The target was an extensin-like C-terminal domain-containing protein from Sphingomonadales, and the binder was a helical minibinder of 72 residues.

Target sequence: MKIVMKRALTLGLGTLALAGCSVLPNGSPQRDSHDSRNTASSSRISNSAPIVRRGAEAQCLAQLGAAGAQFDALPDRYADHGCSTLNTVQMHALQGDYGRFEVGNLGPVTCPVSTAFAAWARYGVDRAARQVFGVPIQSIQTMGSYSCRNVAGTGRRSAHASADAIDVGGFVLSDGTRISVHSGWNGSSKEREFLRTVQRSACLRFGTVLGPDYNAAHRDHFHVEGVSSGSSYCR

Starting binder: GKEEILEALAALPDTDEGMEIHKYAIRAVHRYLHRADYHGGLSEEEYEAAEELLRGAEELWRAARERRERQQ

In silico complex, binder last:
Amino acid sequence: MKIVMKRALTLGLGTLALAGCSVLPNGSPQRDSHDSRNTASSSRISNSAPIVRRGAEAQCLAQLGAAGAQFDALPDRYADHGCSTLNTVQMHALQGDYGRFEVGNLGPVTCPVSTAFAAWARYGVDRAARQVFGVPIQSIQTMGSYSCRNVAGTGRRSAHASADAIDVGGFVLSDGTRISVHSGWNGSSKEREFLRTVQRSACLRFGTVLGPDYNAAHRDHFHVEGVSSGSSYCR
Amino acid sequence: GKEEILEALAALPDTDEGMEIHKYAIRAVHRYLHRADYHGGLSEEEYEAAEELLRGAEELWRAARERRERQQ
């Protein structure tokens, strides 16, 4: 069966996809209500029944855990019209070099993209914050992940419709400094340096990265999608 | 192509490993459809063929899941 899957992947390698990432995630079936258990200690919000995975899915969850992420595995769901959350997690906190930090407004994400995101968050974002601003990251503010809708202005399915994409809008540093993609892309010299560094790092880890220089629809976020297989579409 | 992929998926056992391959295939077709848009896109025929592949893969996965549920 692995040979069949390799043939399917090989067939997919011959073509590439374009995605518009202007949409905010707004179709998650996930409950979004907060209580004290949804904060930095939100490992306890996994009061739901355990999700048992095997094989490659279990290996992915183990990798995410070994990276220091706090997350819950989510049930597989399929909605009409090709929207799905298969092999997804809900991430609550990620590991930096100096401690864990929060990820805001994030919904379901496939486990492979979650592992790439955890690595990016530590080795790209947290380290860039220390390099440019002298302090570590406190949180990453997303504009969401799963949304059952098409790419804006087309009839084609967004990677958000399979929980394979995350929109990142901004960052909070440990000293309280806030850096948004919208205001920071052409902001101070440190903000410009930080945001370009963060985007370049994303392009090493995700299959597609679309940022403010791609088009006007992305001026306020980075869209990251899929896992890099040696190259990425980075704009 | 598409027919070979669907035949292989239809032959998968209803084991945990088979279910993982079904889900992987669905995600792979989604990634193919999305990546095609970055390089000038697919022709209408190519897009329709990939959408048919996605629907077929989803049907096969749903059928396999239903069979497993009846066995429980």

The site ran from the target's Arg54, Glu57 and Asp76, across Tyr78 and Leu86, to the Arg156 loop and a patch formed by Thr208, Leu210 and Tyr233. The binder's second helix lay along this surface, supported by its third. All structures here were modelled, and every effect on binding was computed rather than measured. Each step edited the template, meaning the best design up to that point, and was compared with it.

In step 1, the p.Leu33Val/p.Asp37Val variant was predicted to bind about as well as the template. Binder position 33, in the second helix, had no stable target contact with either side chain. Binder Asp37 had formed a salt bridge with target Arg156, whereas valine packed against that arginine and target Val151. The extra nonpolar contact may have offset the lost charge pair. The template was unchanged.

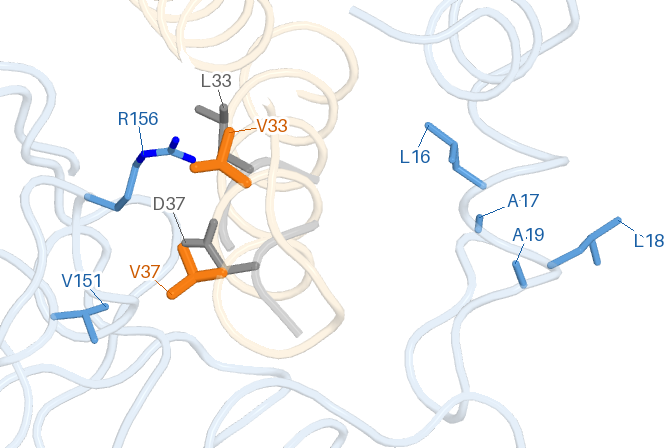
The p.Leu33Val/p.Asp37Val edits near target Leu18, Val151 and Arg156, with old side chains gray, new ones orange and target residues blue. The close-ups each come from a single predicted structure, whose polar contacts are dashed; the text follows the consensus of the predictions, so the two can differ.

In step 2, p.Tyr47Arg/p.Trp61Tyr made little difference to predicted binding. Both positions lay in the third helix. Binder Tyr47 had rested on target Arg156, and arginine placed a second positive charge there. At binder position 61, the smaller ring kept target Leu86 but lost Tyr78. Both changes looked unfavorable, so these contacts did not explain the tie. Neither edit was kept.

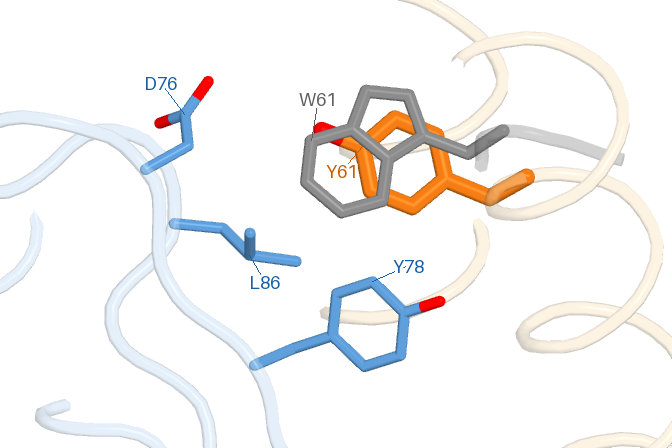
The p.Trp61Tyr edit beside target Asp76, Tyr78 and Leu86.

Introducing p.Ile5Val/p.Arg35Gly in step 3 left the binder's computed affinity about the same. In the first helix, binder Ile5 had grazed target Ala8 and Leu11, and valine settled on target Leu13 instead. Binder Arg35 had only brushed target Gly207, so glycine probably had little to lose. The template stayed as it was.

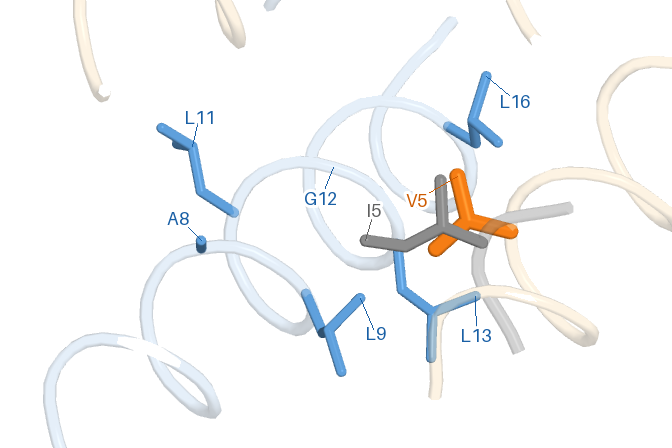
The p.Ile5Val edit with target Ala8, Leu11 and Leu13.

With p.Tyr38Ile in step 4, the predicted affinity stayed roughly where it was. Binder Tyr38, near the end of the second helix, had spanned target Thr208, Leu210 and Tyr233. Isoleucine reached only Tyr233, in a shifted pose. A smaller hydrophobic group apparently sufficed in this template, but the edit was not adopted.

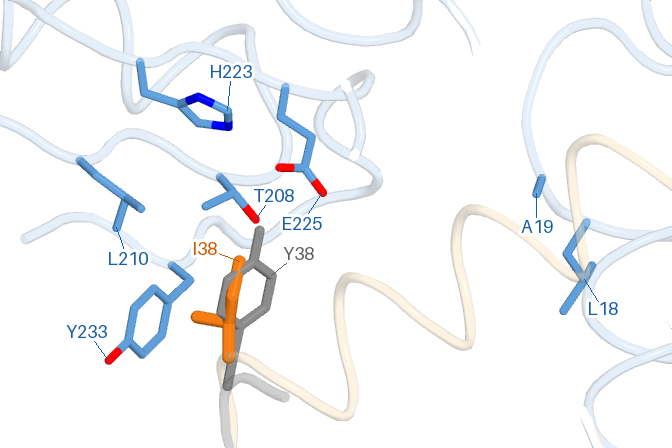
The p.Tyr38Ile edit facing target Thr208, Leu210 and Tyr233.

Next to the template, the p.Ala36Asp/p.Tyr47Arg variant of step 5 was predicted to bind worse. Binder Ala36 had made no lasting target contact, while Tyr47 had leaned on target Arg156. The variant could not be placed reliably, leaving its contacts unknown. Since Arg47 had been tolerated in step 2, suspicion fell on the combination or on aspartate, which favors helices much less than alanine does. Both edits were dropped.

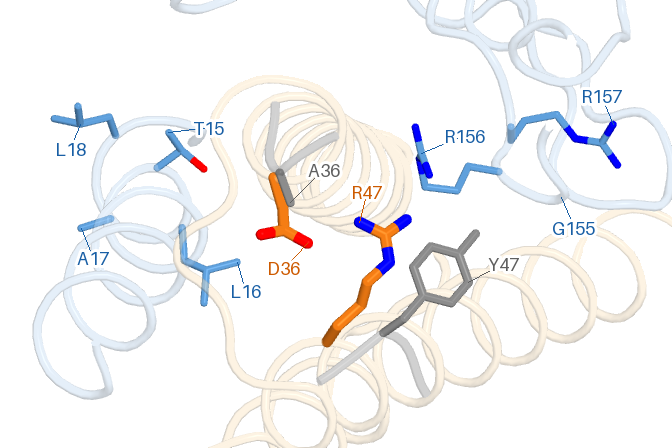
The p.Ala36Asp/p.Tyr47Arg edits with target Leu16, Arg156 and Arg157.

In step 6, p.His30Thr/p.Arg31Leu made the modelled binding weaker. Midway along the second helix, binder His30 had packed against target Ser162, and binder Arg31 had lightly touched target Asp164. No dependable arrangement emerged for the variant. A short, branched threonine might have suited both the helix and the contact poorly, but the two edits could not be separated. The template was retained.

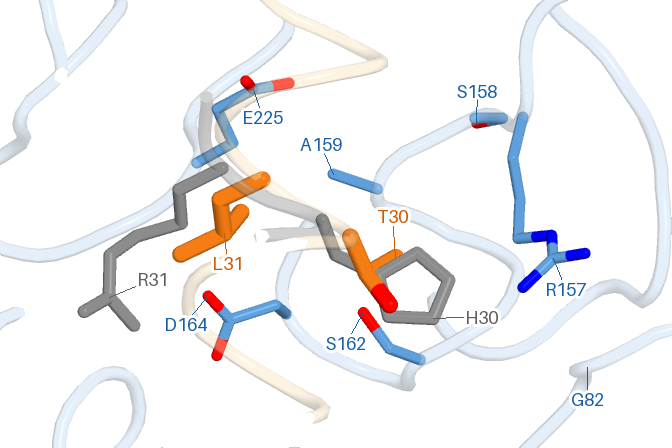
The p.His30Thr/p.Arg31Leu edits near target Gly82, Ser162 and Asp164.

Introducing p.Arg62Val in step 7 greatly raised the binder's predicted affinity. This third-helix position packed against target Tyr78 both before and after, but the binder shifted. Its His30 gained target Gly82, its Glu51 hydrogen-bonded to target His81, and its Leu54 packed against the same histidine, while its Glu20 left target Gly55. Replacing a long, charged side chain with a compact nonpolar one plausibly let the helix settle against the target's His81 loop. This variant became the template.

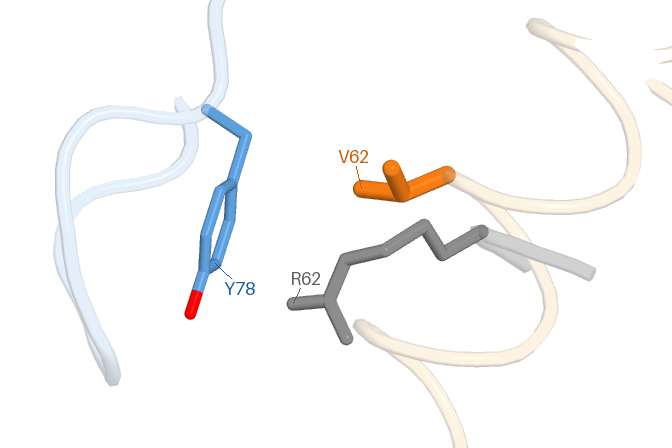
The p.Arg62Val edit beside target Tyr78.

With p.His30Gln/p.Arg65Gln in step 8, the computed affinity fell. Binder Gln30 kept target Ser162 and hydrogen-bonded to Ser84, but lacked the histidine's packing against Gly82. Binder Gln65 gave up the arginine's faint contacts with target Asp76, Arg77 and Tyr78. The binder's Glu51 and Leu54 also left target His81, and its Lys23 came off target Leu86. Those losses probably outweighed the new bond, though either edit could have caused them. Neither was carried forward.

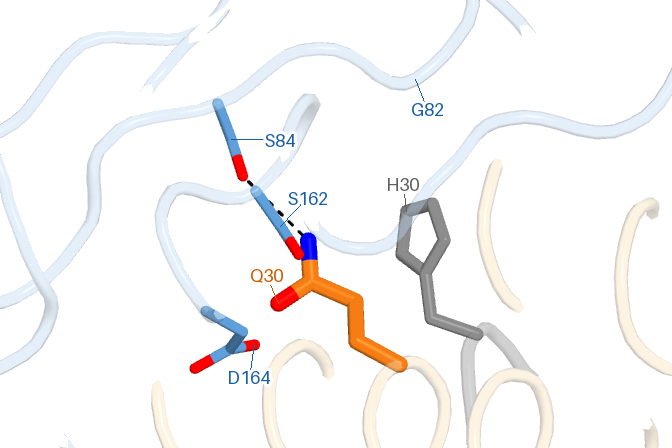
The p.His30Gln edit among target Gly82, Ser84 and Ser162.

The p.Asp37His variant of step 9 was predicted to bind worse than the template. Histidine traded the salt bridge to target Arg156 for a hydrogen bond, and packed against both Arg156 and Val151. Locally this looked reasonable, but the binder moved. Although its Glu20 and Lys23 gained contacts, it lost those with target His81 and Gly82 that had appeared in step 7. The bulkier ring may have tilted the binder away from that loop, and the edit was set aside.

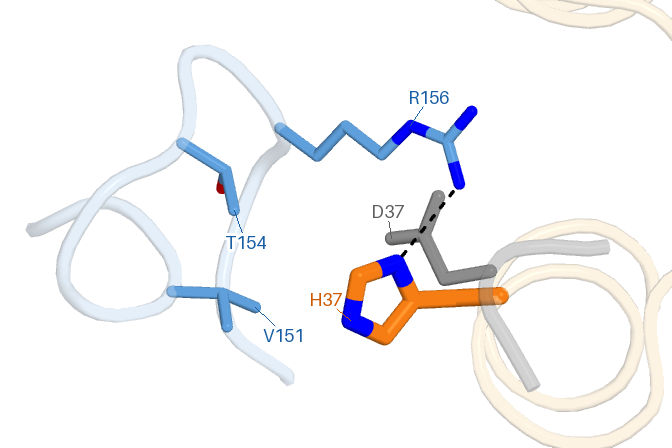
The p.Asp37His edit with target Val151, Thr154 and Arg156.

In step 10, p.Ile5Met left the modelled binding essentially the same. Binder Ile5 lay against target Leu9 in this template, and methionine found no steady partner. Together with step 3, this suggested that the first-helix contact contributed little. Isoleucine was retained.

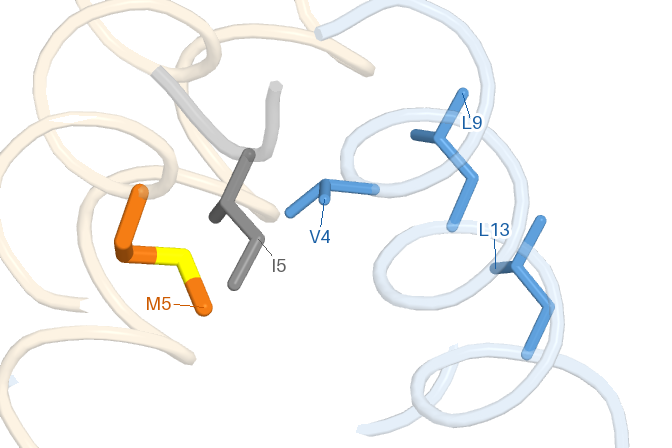
The p.Ile5Met edit near target Val4, Leu9 and Leu13.

Introducing p.Tyr32Leu/p.Asp37Asn in step 11 raised the binder's expected affinity. Binder position 32 had no consistent target contact before or after. Binder Asn37 gave up the salt bridge but packed against target Arg156 and hydrogen-bonded to the backbone of Arg157. Nearby, binder His39 gained hydrogen bonds to target Thr208 and the Gly207 backbone. Asparagine is about the size of aspartate but can donate hydrogen bonds, which may have suited this loop better than valine or the larger histidine. An indirect contribution from binder Leu32 remained possible, and both edits entered the template.

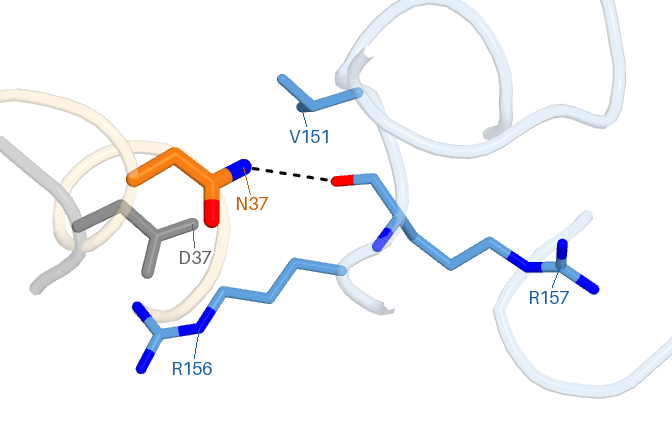
The p.Asp37Asn edit beside target Val151, Arg156 and Arg157.

With p.Glu46Val/p.Tyr47Trp in step 12, the predicted affinity fell sharply. Binder position 46 held no steady contact in either form, and Trp47 lay on target Arg156 as tyrosine had. However, binder Asn37 exchanged its packing and backbone bond for a hydrogen bond to Arg156, while binder His34 took over the target Arg157 backbone. The larger ring may have rearranged this corner, or valine may have weakened the third helix. The contacts did not explain so large a loss. Both edits were discarded.

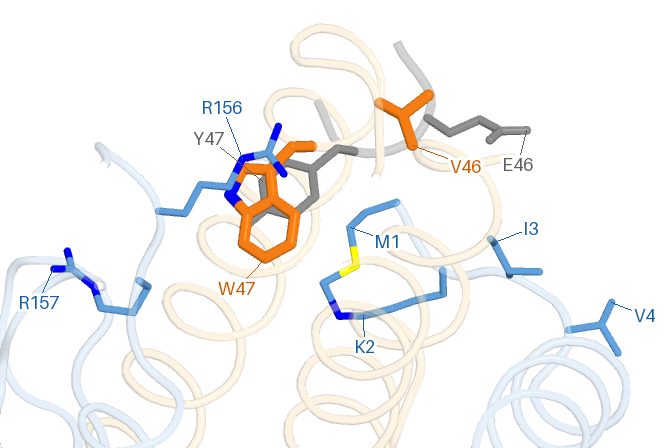
The p.Glu46Val/p.Tyr47Trp edits with target Val4, Arg156 and Arg157.

Next to the template, the p.His39Leu/p.Gly41Lys variant of step 13 was computed to bind far worse. Binder His39 had hydrogen-bonded to target Gly207 and Thr208 while packing against Ser232 and Tyr233. Leucine, with no polar side-chain atoms, kept only Tyr233. The binder also lost contacts with target His81 and the Arg157 backbone, despite gains by its Glu20. Binder Lys41 found no partner, but removing a flexible glycine could have strained the loop between the helices, so either edit may have mattered. The template was kept.

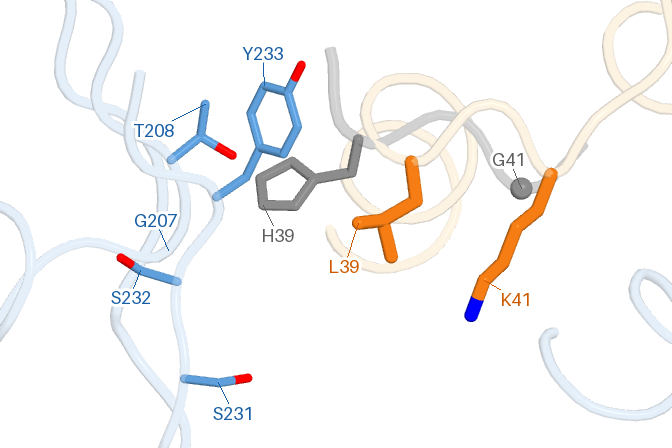
The p.His39Leu/p.Gly41Lys edits near target Gly207, Thr208, Ser232 and Tyr233.

In step 14, p.Lys23Asn made predicted binding much weaker. Binder Lys23, in the second helix, had formed salt bridges with target Glu57 and Asp76, despite the nearby positive charge of target Arg53. Asparagine still touched target Leu86 and hydrogen-bonded to Asp76 and Asn87, but the salt bridges vanished, as did distant bonds to target His81 and Thr208. This single edit suggested that a short, neutral side chain could not replace a long, positive one between the two acids. Lysine stayed.

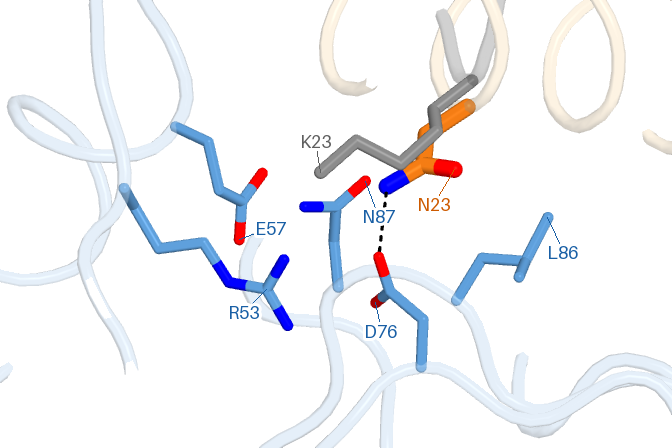
The p.Lys23Asn edit among target Arg53, Glu57, Asp76, Leu86 and Asn87.

Introducing p.Tyr24Val/p.Arg27Ala in step 15 raised the binder's modelled affinity. Binder Tyr24 had packed against target Thr15, and binder Arg27 against target Leu86 and Pro112. Their smaller replacements only skimmed target Leu13 and Leu86, respectively. As the pose adjusted, binder His30 and Glu58 gained hydrogen bonds to target Ser84, including its backbone, although binder Glu51 lost target His81 and binder Trp61 lost target Tyr78. Trimming the second helix may have allowed a closer fit at Ser84. Neither edit was tested alone, and the pair joined the template.

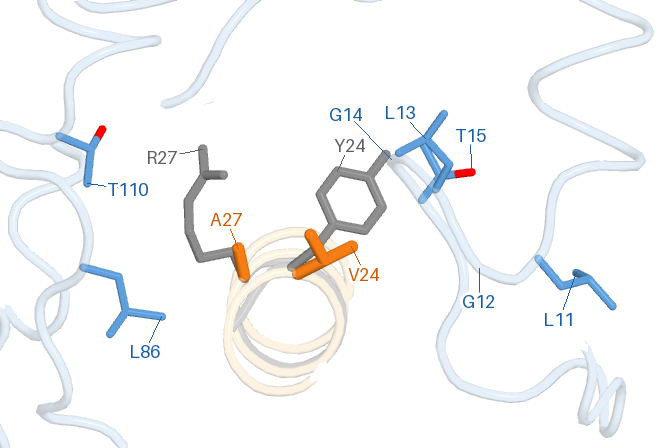
The p.Tyr24Val/p.Arg27Ala edits with target Leu13, Thr15 and Leu86.

With p.Glu17Arg in step 16, the expected affinity stayed about level. Binder Glu17, early in the second helix, had lacked a regular partner, whereas arginine reached target Val23. Binder Val24 gained target Leu16, and binder His39 lost a bond to the target Tyr233 backbone. Charge at this position seemed to matter little, and the edit was not taken up.

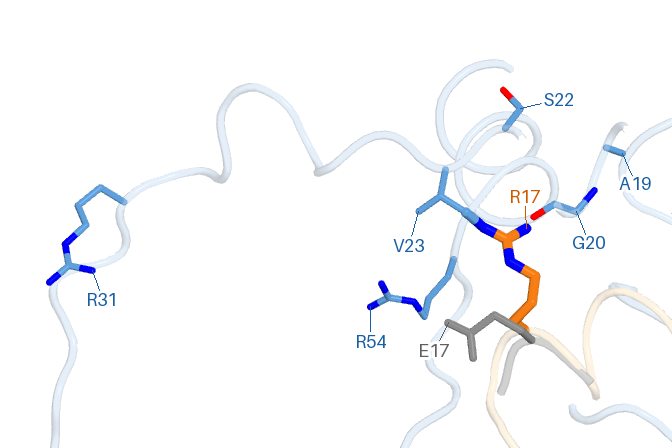
The p.Glu17Arg edit near target Ser22, Val23 and Arg54.

In step 17, the p.Glu17Trp/p.Tyr38Leu variant was predicted to bind worse than the template. Binder Trp17 made no sustained contact. Binder Leu38 kept target Thr208 and Tyr233 but fell short of Leu210 and Glu225, which tyrosine had covered. Hydrogen bonds from binder His30 to target Ser84 and from binder His39 to target Gly207 also disappeared, despite some new packing elsewhere. Since isoleucine had been tolerated in step 4, the loss could have reflected leucine's shape, a greater need for the ring in this template, or the tryptophan. Neither edit was kept.

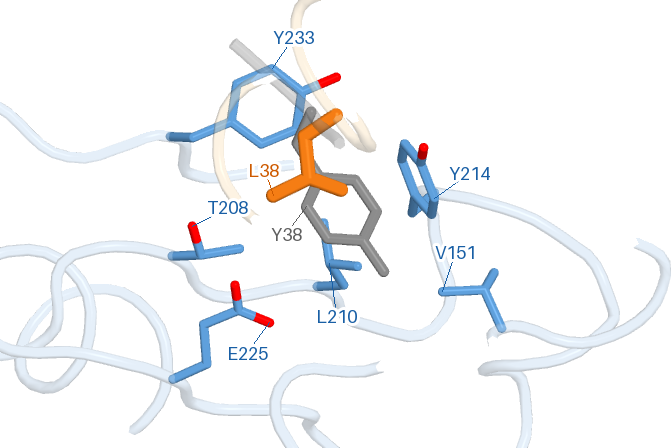
The p.Tyr38Leu edit facing target Thr208, Leu210, Glu225 and Tyr233.

The best design overall was the template from step 15, carrying p.Tyr24Val/p.Arg27Ala/p.Tyr32Leu/p.Asp37Asn/p.Arg62Val. It was predicted to bind far better than the starting binder, and its interface was modelled with confidence.

Final binder: GKEEILEALAALPDTDEGMEIHKVAIAAVHRLLHRANYHGGLSEEEYEAAEELLRGAEELWVAARERRERQQ

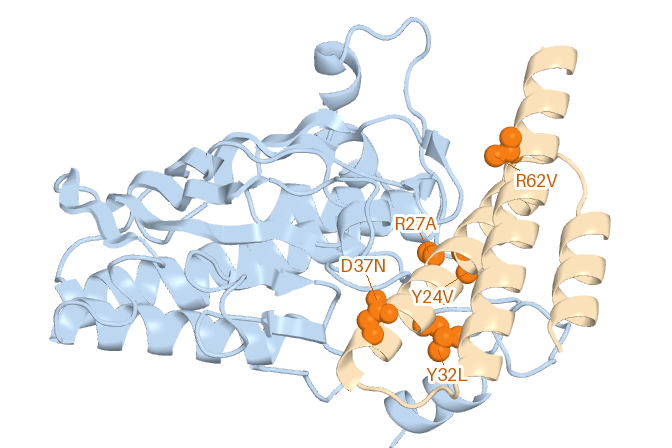
The whole final complex, with the target pale blue, the binder pale orange and side chains that differ from the start as orange spheres.

Overall, the predictions favored a second helix anchored by well-matched polar side chains. The clearest case was binder Lys23, long and positive between target Glu57 and Asp76. Paired edits also supported binder His30 at target Gly82, Ser84 and Ser162, a small amide at binder position 37 for the target Arg157 backbone, and binder His39 at target Gly207 and Thr208. The binder's Tyr38 and Tyr47 covered the target's Tyr233 patch and Arg156, respectively, though both had been replaceable in the starting design.

The predictions also favored compact side chains near the middle of the site: valine at binder position 62 against target Tyr78 above all, and valine with alanine at 24 and 27. With these in place, binder Leu54 met target His81, and binder Glu58 engaged target His81 and Ser84. Binder positions 5 and 17 offered little. The models argued against asparagine at binder position 23 and histidine at 37. Less certainly, because the edits came in pairs, they disfavored replacing binder His30, His39 or Gly41, placing aspartate at 36, or combining valine at 46 with tryptophan at 47. New local contacts were generally a poor trade when they pulled the binder off the target's stretch from His81 to Ser84.